# Shaping a minibinder against very short patch repair endonuclease

Very short patch repair endonuclease is a bacterial enzyme that nicks DNA at T:G mismatches. The target here came from the Terrabacteria group and may be one domain of the protein. The site combined an arginine-rich helix and the N-terminal loop before it, an aromatic patch, and a loop nearer the C-terminus.

Target sequence: MRANRGISRREVLFRRALWRAGVRGYRVQTRLPGRPDITFPALRLVVFVNGCFWHRCPVCQPRLPAANAEFWSAKFRENRRRDEEARANLQAAGWDVVTVWEHEIRPDPSQRALELATMIRSRRLTHSAGTDA

Starting design, a 90-residue helical minibinder: ELKTETEIQNKLEDAQYLIVMAGGSKKNYKLFFKAIDEYDDGVDKVMKYEEENPGVSEEEILKLFNKEFDKFMKKVAKIKEEIKKEKEEQ

In silico complex, binder last:
Amino acid sequence: MRANRGISRREVLFRRALWRAGVRGYRVQTRLPGRPDITFPALRLVVFVNGCFWHRCPVCQPRLPAANAEFWSAKFRENRRRDEEARANLQAAGWDVVTVWEHEIRPDPSQRALELATMIRSRRLTHSAGTDA
Amino acid sequence: ELKTETEIQNKLEDAQYLIVMAGGSKKNYKLFFKAIDEYDDGVDKVMKYEEENPGVSEEEILKLFNKEFDKFMKKVAKIKEEIKKEKEEQ
Repeated sequence: MRANRGISRREVLFRRALWRAGVRGYRVQTRLPGRPDITFPALRLVVFVNGCFWHRCPVCQPRLPAANAEFWSAKFRENRRRDEEARANLQAAGWDVVTVWEHEIRPDPSQRALELATMIRSRRLTHSAGTDA
Repeated sequence: ELKTETEIQNKLEDAQYLIVMAGGSKKNYKLFFKAIDEYDDGVDKVMKYEEENPGVSEEEILKLFNKEFDKFMKKVAKIKEEIKKEKEEQ
């Protein structure tokens, strides 16, 4: 289980920042493809908090280790395969998938948490005000 | 003296990166991943404690996070020394 979430608890830092930003009504540890870090069932929205190095961020394009290159290449390739499969399965099941990258929450998660909180509040207002229309 | 949650996470990420890029042996990587698992378990315990004790202060929770981080960094320091020794002996 932990190998699928990367090798740190950056999702805990971000989730607590979301809580401080006033975000409620989410679940953790849901049984969905890829085991999203945060799930908003009412919005059919999931959030993954990914390490840029570990999940091979397309923006950062992190360097590959020169030492033990075969070991790391295999590990990164499998992480990417799992990420792609989870996203495809979630989208096919009608979920919206948001990725929050490590580079977006360093050196501090507050700004990104506020941005996500604003998006969630906006969706909730639209949803409750008749998103069926 | 207490590190913020953000400082802890940033230092953890930096330490992970440095260990990977240092090019340690398979034994060093195994010890490193085990140290991460132990840290993750410690964080789970802190989060469970907070959930079960809603009146607990933010300062007490931060002290518990710092305690878990300090244990982790002691293990990282030992692993870094082992990698250094292995490279000097080559």

All structures and binding effects below were computed, and none was measured in an experiment. Each variant was built on, and compared with, the best design so far, called the template. Mutations always refer to the binder.

## Helix 1 and its charged neighbors

E5A with D14E was predicted to be strongly damaging. In the template, binder Glu5 formed salt bridges with target Arg16 and Arg20, and binder Asp14 with target Arg106. Alanine cannot make such bridges, a plausible cost, but the variant could not be placed reliably on the target.

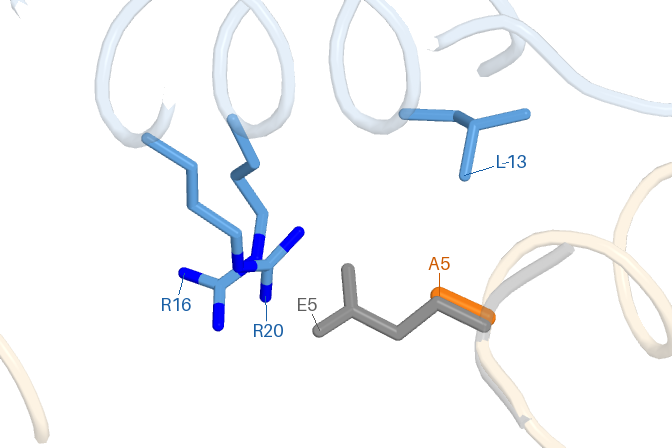
E5A laid onto the template's pose near target Leu13, Arg16 and Arg20, with the old side chain gray, the new one orange and target residues blue. Here and below, any dashes link polar atoms that lie close in one sampled model; a bond that most other predictions lack is treated as absent in the text.

N10W with F32H weakened the modelled interaction. Tryptophan lay against target Leu13, Glu102, Ile105, Arg106 and Pro107, but lost the hydrogen bonds that binder Asn10 had made to Arg106. The extra surface may not have repaid that loss. Binder position 32 had no lasting contact either way.

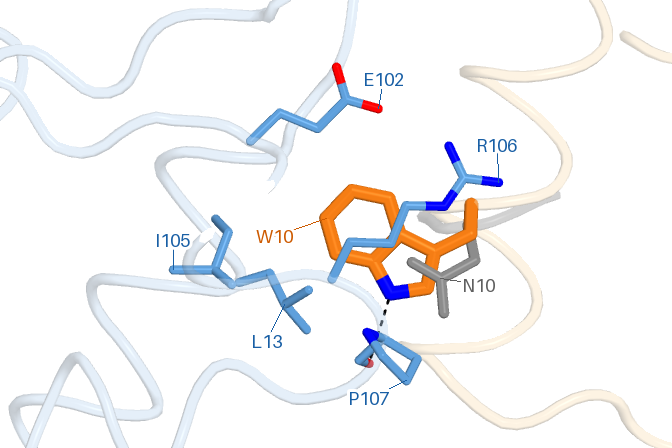
N10W beside target Leu13, Ile105, Arg106 and Pro107.

Together, Q9E, L12F, Y29L and D41V were predicted to be highly deleterious. The binder shifted, and although its Glu9 paired with target Arg10, its Phe12 and Val41 gave up contacts with target Ser8 and Arg2, respectively. Binder Leu29 still touched target Trp72 but lacked tyrosine's hydrogen bonds to that residue and Asn68.

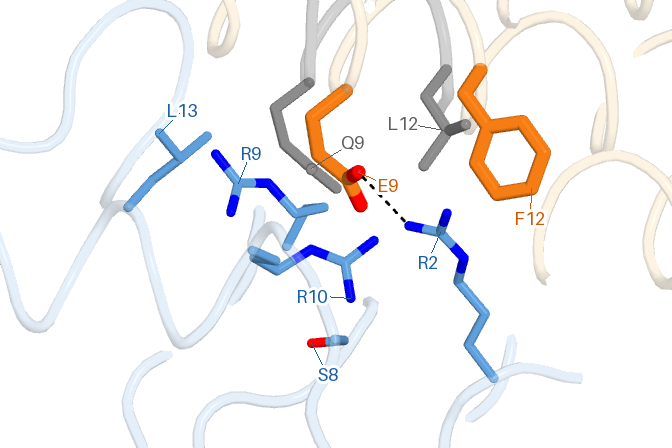
Q9E and L12F near target Ser8, Arg9, Arg10 and Leu13.

## The aromatic patch and the N-terminal loop

The modelled interaction became much weaker with E5W, N10I, Y17I and V20K, and no dependable pose emerged. Binder Tyr17 had rested on target Phe53, and binder Val20 among target Phe53, Trp54, Pro65 and Trp72. Lysine probably suited that oily pocket poorly, though the polar side chains at binder positions 5 and 10 were also gone.

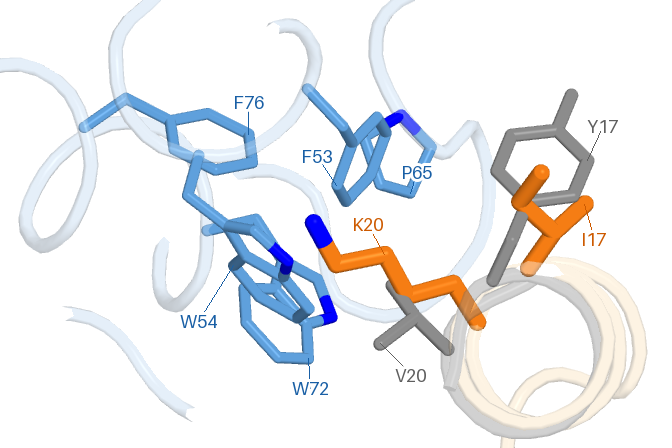
V20K and Y17I laid onto the template's pose by target Phe53, Trp54, Pro65 and Trp72.

D14N, I36E, D37S and D40Y were predicted to be severely damaging as a set, again leaving the pose uncertain. They removed the charge facing target Arg106, put an acid where binder Ile36 had met target Ile7, and added a bulky ring beside target Arg9. Any of these could have contributed.

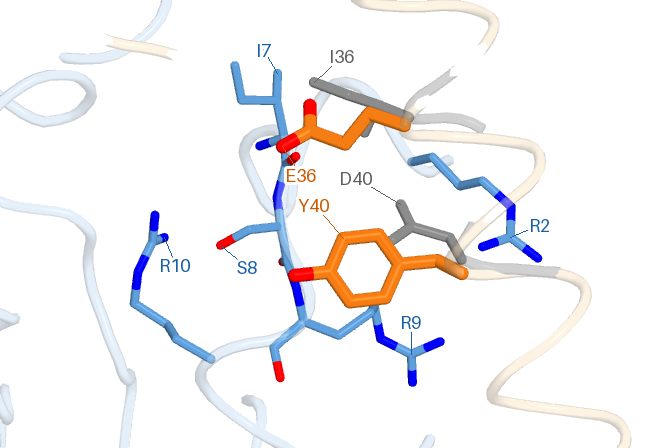
D40Y and I36E laid onto the template's pose near target Ile7, Ser8 and Arg9.

For Q16M with F33W, the prediction was strongly deleterious. Binder Trp33 kept phenylalanine's contacts with target Trp72 and Lys75 and added Ile7 and Trp54. Methionine, however, could not reproduce the hydrogen bonds from binder Gln16 to target Trp54 and the Ile7 backbone, suggesting that position 16 needed a polar tip.

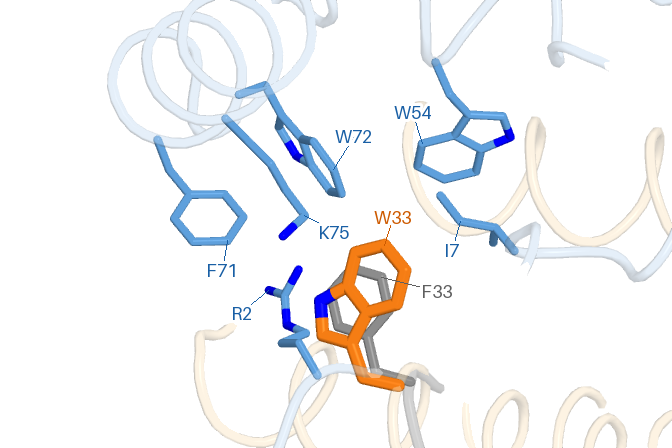
F33W among target Ile7, Trp54, Trp72 and Lys75.

Q16S with M47D made the modelled interaction far weaker. Serine was polar but apparently too short, only grazing target Ile7 and Trp54. Binder Asp47 paired with target Arg9, in place of methionine's packing against target Val12 and Arg16.

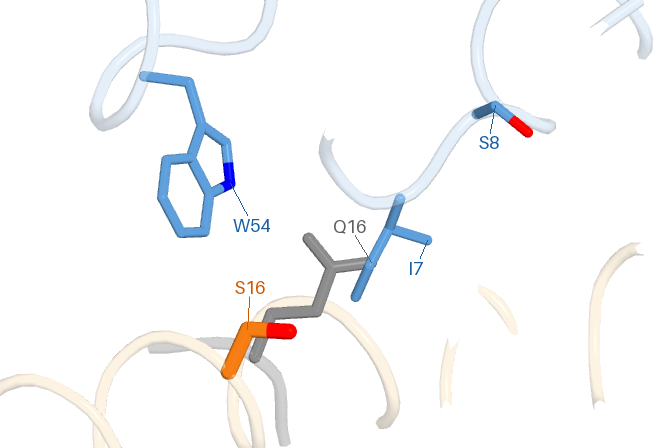
Q16S near target Ile7, Ser8 and Trp54.

V20D with D41E was predicted to be very damaging. The binder adopted a different pose, in which neither new residue held a contact. As with lysine earlier, a charge at binder position 20 probably clashed with the nonpolar character of the aromatic patch.

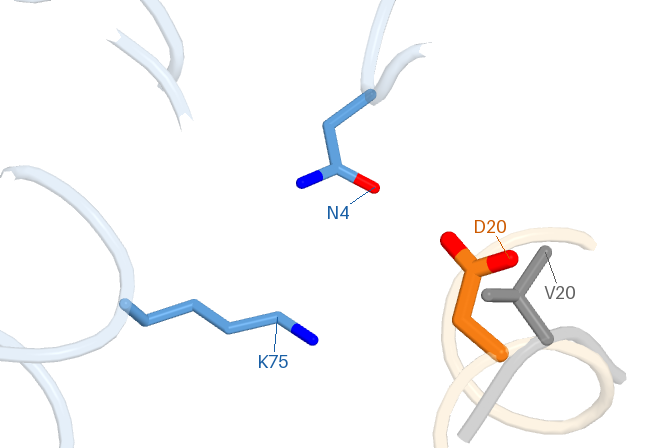
V20D, with the template binder laid onto the new pose, near target Asn4 and Lys75.

## Along the two binding helices

E5D with N10F was predicted to be deleterious. The shorter binder Asp5 kept the salt bridge to target Arg16 but lost Arg20. Binder Phe10 packed against target Leu13, Ile105, Arg106 and Pro107 and kept a backbone hydrogen bond, but its ring could not replace asparagine's side-chain hydrogen bonds.

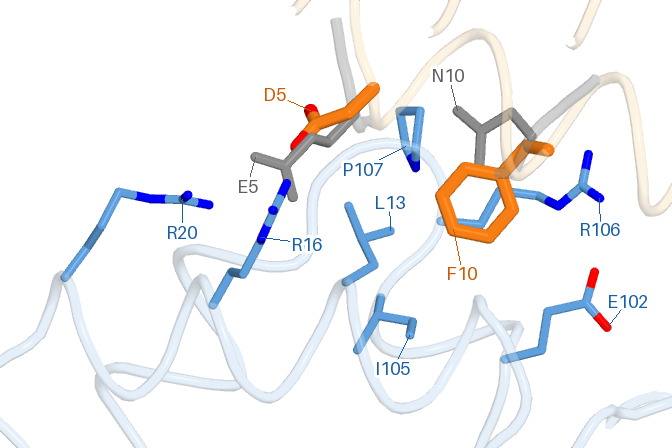
N10F and E5D near target Arg16, Arg20, Arg106 and Pro107.

The combination of T6V, Q9F, M21F and M47L was predicted to be beneficial, and it became the template. Binder Phe9 gave up a hydrogen bond to target Ser8 but extended its packing from target Arg10 and Leu13 to Ile105 and Arg106. Binder Phe21 added target Arg63 to its contacts with Phe53 and Pro65. Binder Val6 touched the target only lightly, and binder Leu47 stayed on target Val12. The rings may have helped by covering nonpolar surface, including arginine stems, but no mutation was tested alone.

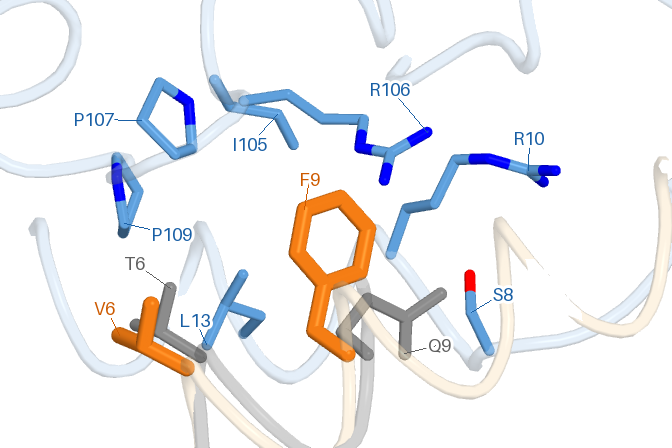
Q9F and T6V near target Arg10, Leu13, Ile105, Arg106 and Pro109.

On this new template, E13D, Y29P, D37E and F72Q were predicted to be highly damaging, and gave no reliable pose. Binder Glu13 had bonded to target Ser8 and Arg10, which aspartate might struggle to reach. Proline removed the ring lying on target Asn68, Phe71 and Trp72 and may have distorted helix 2.

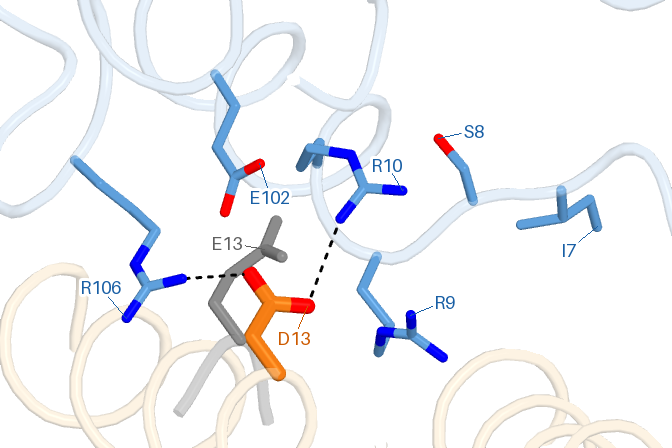
E13D near target Ser8, Arg10, Glu102 and Arg106.

With N10E and Y29W, the modelled interaction weakened sharply. Binder Glu10 still touched target Pro107 but lost the hydrogen bonds to it and Arg106. Binder Trp29 reached only target Trp72, losing Asn68 and Phe71, so a larger ring seemed no substitute for tyrosine.

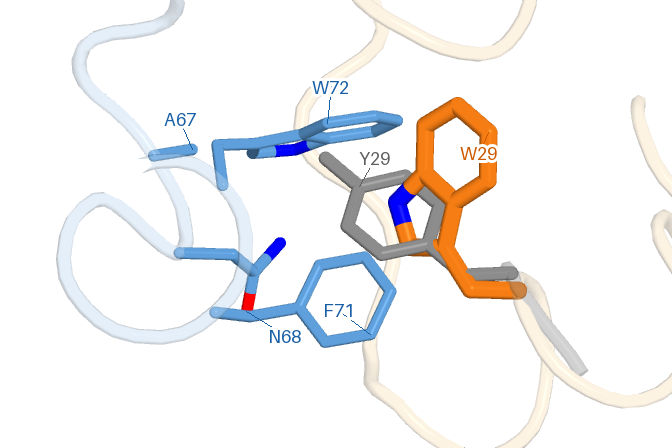
Y29W beside target Asn68, Phe71 and Trp72.

L12E with L47F was predicted to be strongly deleterious. The two binder leucines had packed against target Ser8 and Val12, respectively. With no trustworthy pose, the contacts could not show whether the added charge or the added bulk was responsible.

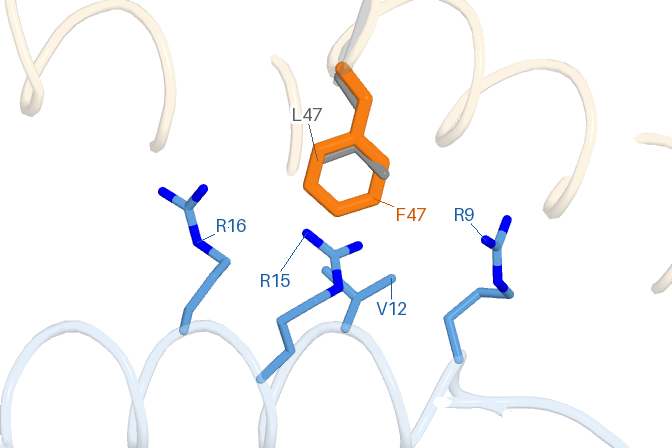
L47F laid onto the template's pose near target Val12, Arg15 and Arg16.

## Around target Arg9 and Arg10

Q16E with I36V was predicted to be advantageous, and both mutations were carried into the template. Binder Glu16 kept glutamine's hydrogen bond to target Trp54 and formed salt bridges with target Arg9 and Arg10. Binder Val36 lost isoleucine's contact with target Ile7 and only brushed Arg9. That arginine now also met binder Phe9, Leu12 and Glu13, while the latter two let go of target Ser8. A negative charge with glutamine's reach probably suited this basic spot, though the smaller valine may also have made room.

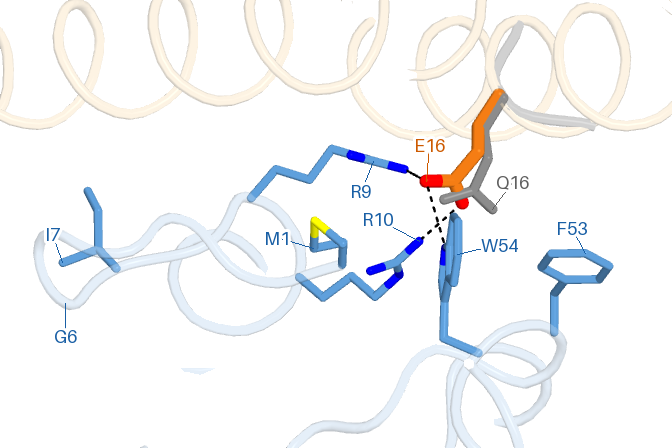
Q16E near target Arg9, Arg10 and Trp54.

V36Y with E50S left the modelled interaction much weaker. Binder Tyr36 hydrogen-bonded to the backbone of target Ile7 and Ser8, but target Arg9 lost its contacts with binder Phe9, Leu12 and Glu13, perhaps displaced by the ring. Binder Ser50 also forfeited glutamate's salt bridge to target Arg16.

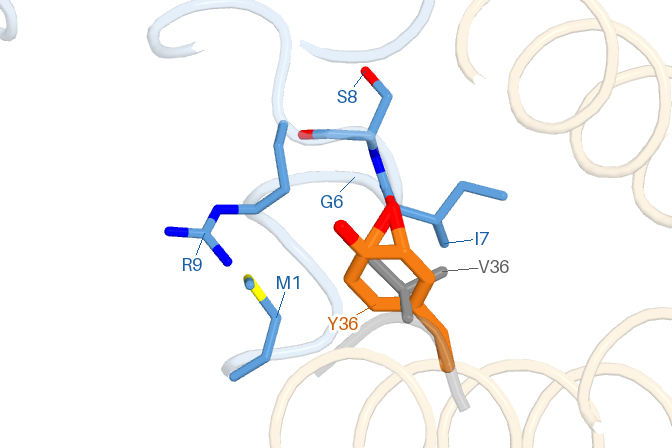
V36Y against target Ile7, Ser8 and Arg9.

E5D, E13K, E16R and F33A together were predicted to be severely deleterious. The pose shifted, the salt bridges from binder positions 13 and 16 vanished, and the new binder Arg16 sat near target Arg10, where repulsion was likely. Binder Ala33 lost the packing against target Trp54, Phe71 and Lys75. Binder Asp5 reached both target Arg16 and Arg20 this time, so its shorter length was not always a barrier.

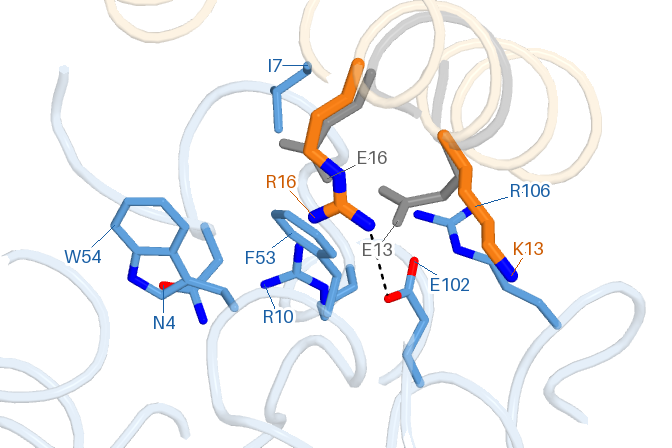
E16R and E13K near target Ile7, Arg10, Glu102 and Arg106.

E5M, L12P, E13Q and I61S were predicted to do great damage. The binder settled in a different pose, with its Pro12 and Gln13 by target Gly6 and the salt bridges of positions 5 and 13 gone. Proline may also have disrupted helix 1. Binder position 61 only skimmed target Arg16, before and after.

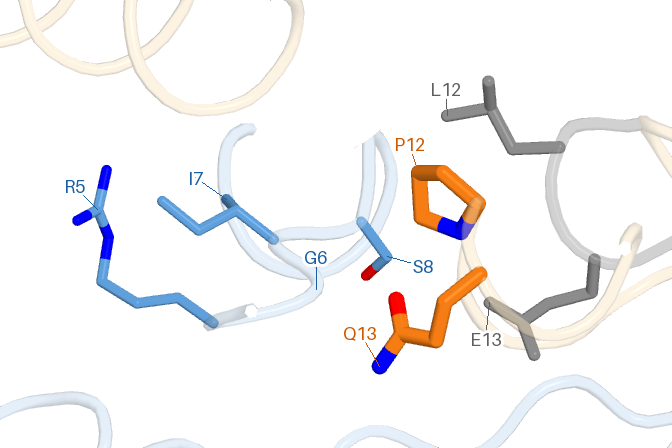
E13Q and L12P, with the template binder laid onto the new pose, near target Arg5, Gly6, Ile7 and Ser8.

## The interface as a whole

The best design carried T6V, Q9F, Q16E, M21F, I36V and M47L. Its modelled interaction was far stronger than the starting design's, with a confidently predicted interface.

Final sequence: ELKTEVEIFNKLEDAEYLIVFAGGSKKNYKLFFKAVDEYDDGVDKVLKYEEENPGVSEEEILKLFNKEFDKFMKKVAKIKEEIKKEKEEQ

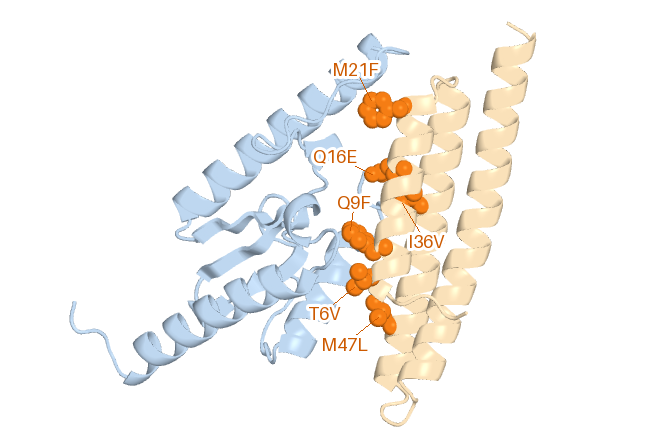
The final complex, with the target pale blue, the binder pale orange and side chains that differ from the start as orange spheres.

Mutations always came in groups, so lessons about single positions remain inferences. The predictions favored acidic binder residues facing the target's arginines: Glu13 and Glu16 for Arg9 and Arg10, Glu5 for Arg16 and Arg20, Glu50 for Arg16, and Asp14 for Arg106. Binder Asn10, hydrogen-bonded to target Arg106 and Pro107, outperformed every variant that replaced it.

For packing, they favored binder Phe9 against target Leu13 and Ile105, and binder Leu47 against target Val12. The aromatic patch was best served by a compact nonpolar Val20, surrounded by the binder's Tyr17, Phe21, Tyr29 and Phe33.

The predictions argued against a charge at binder position 20, positive charges at 13 and 16, a short or nonpolar residue at 16, larger rings at 29 and 33, bulk at 36, and proline within the binding helices.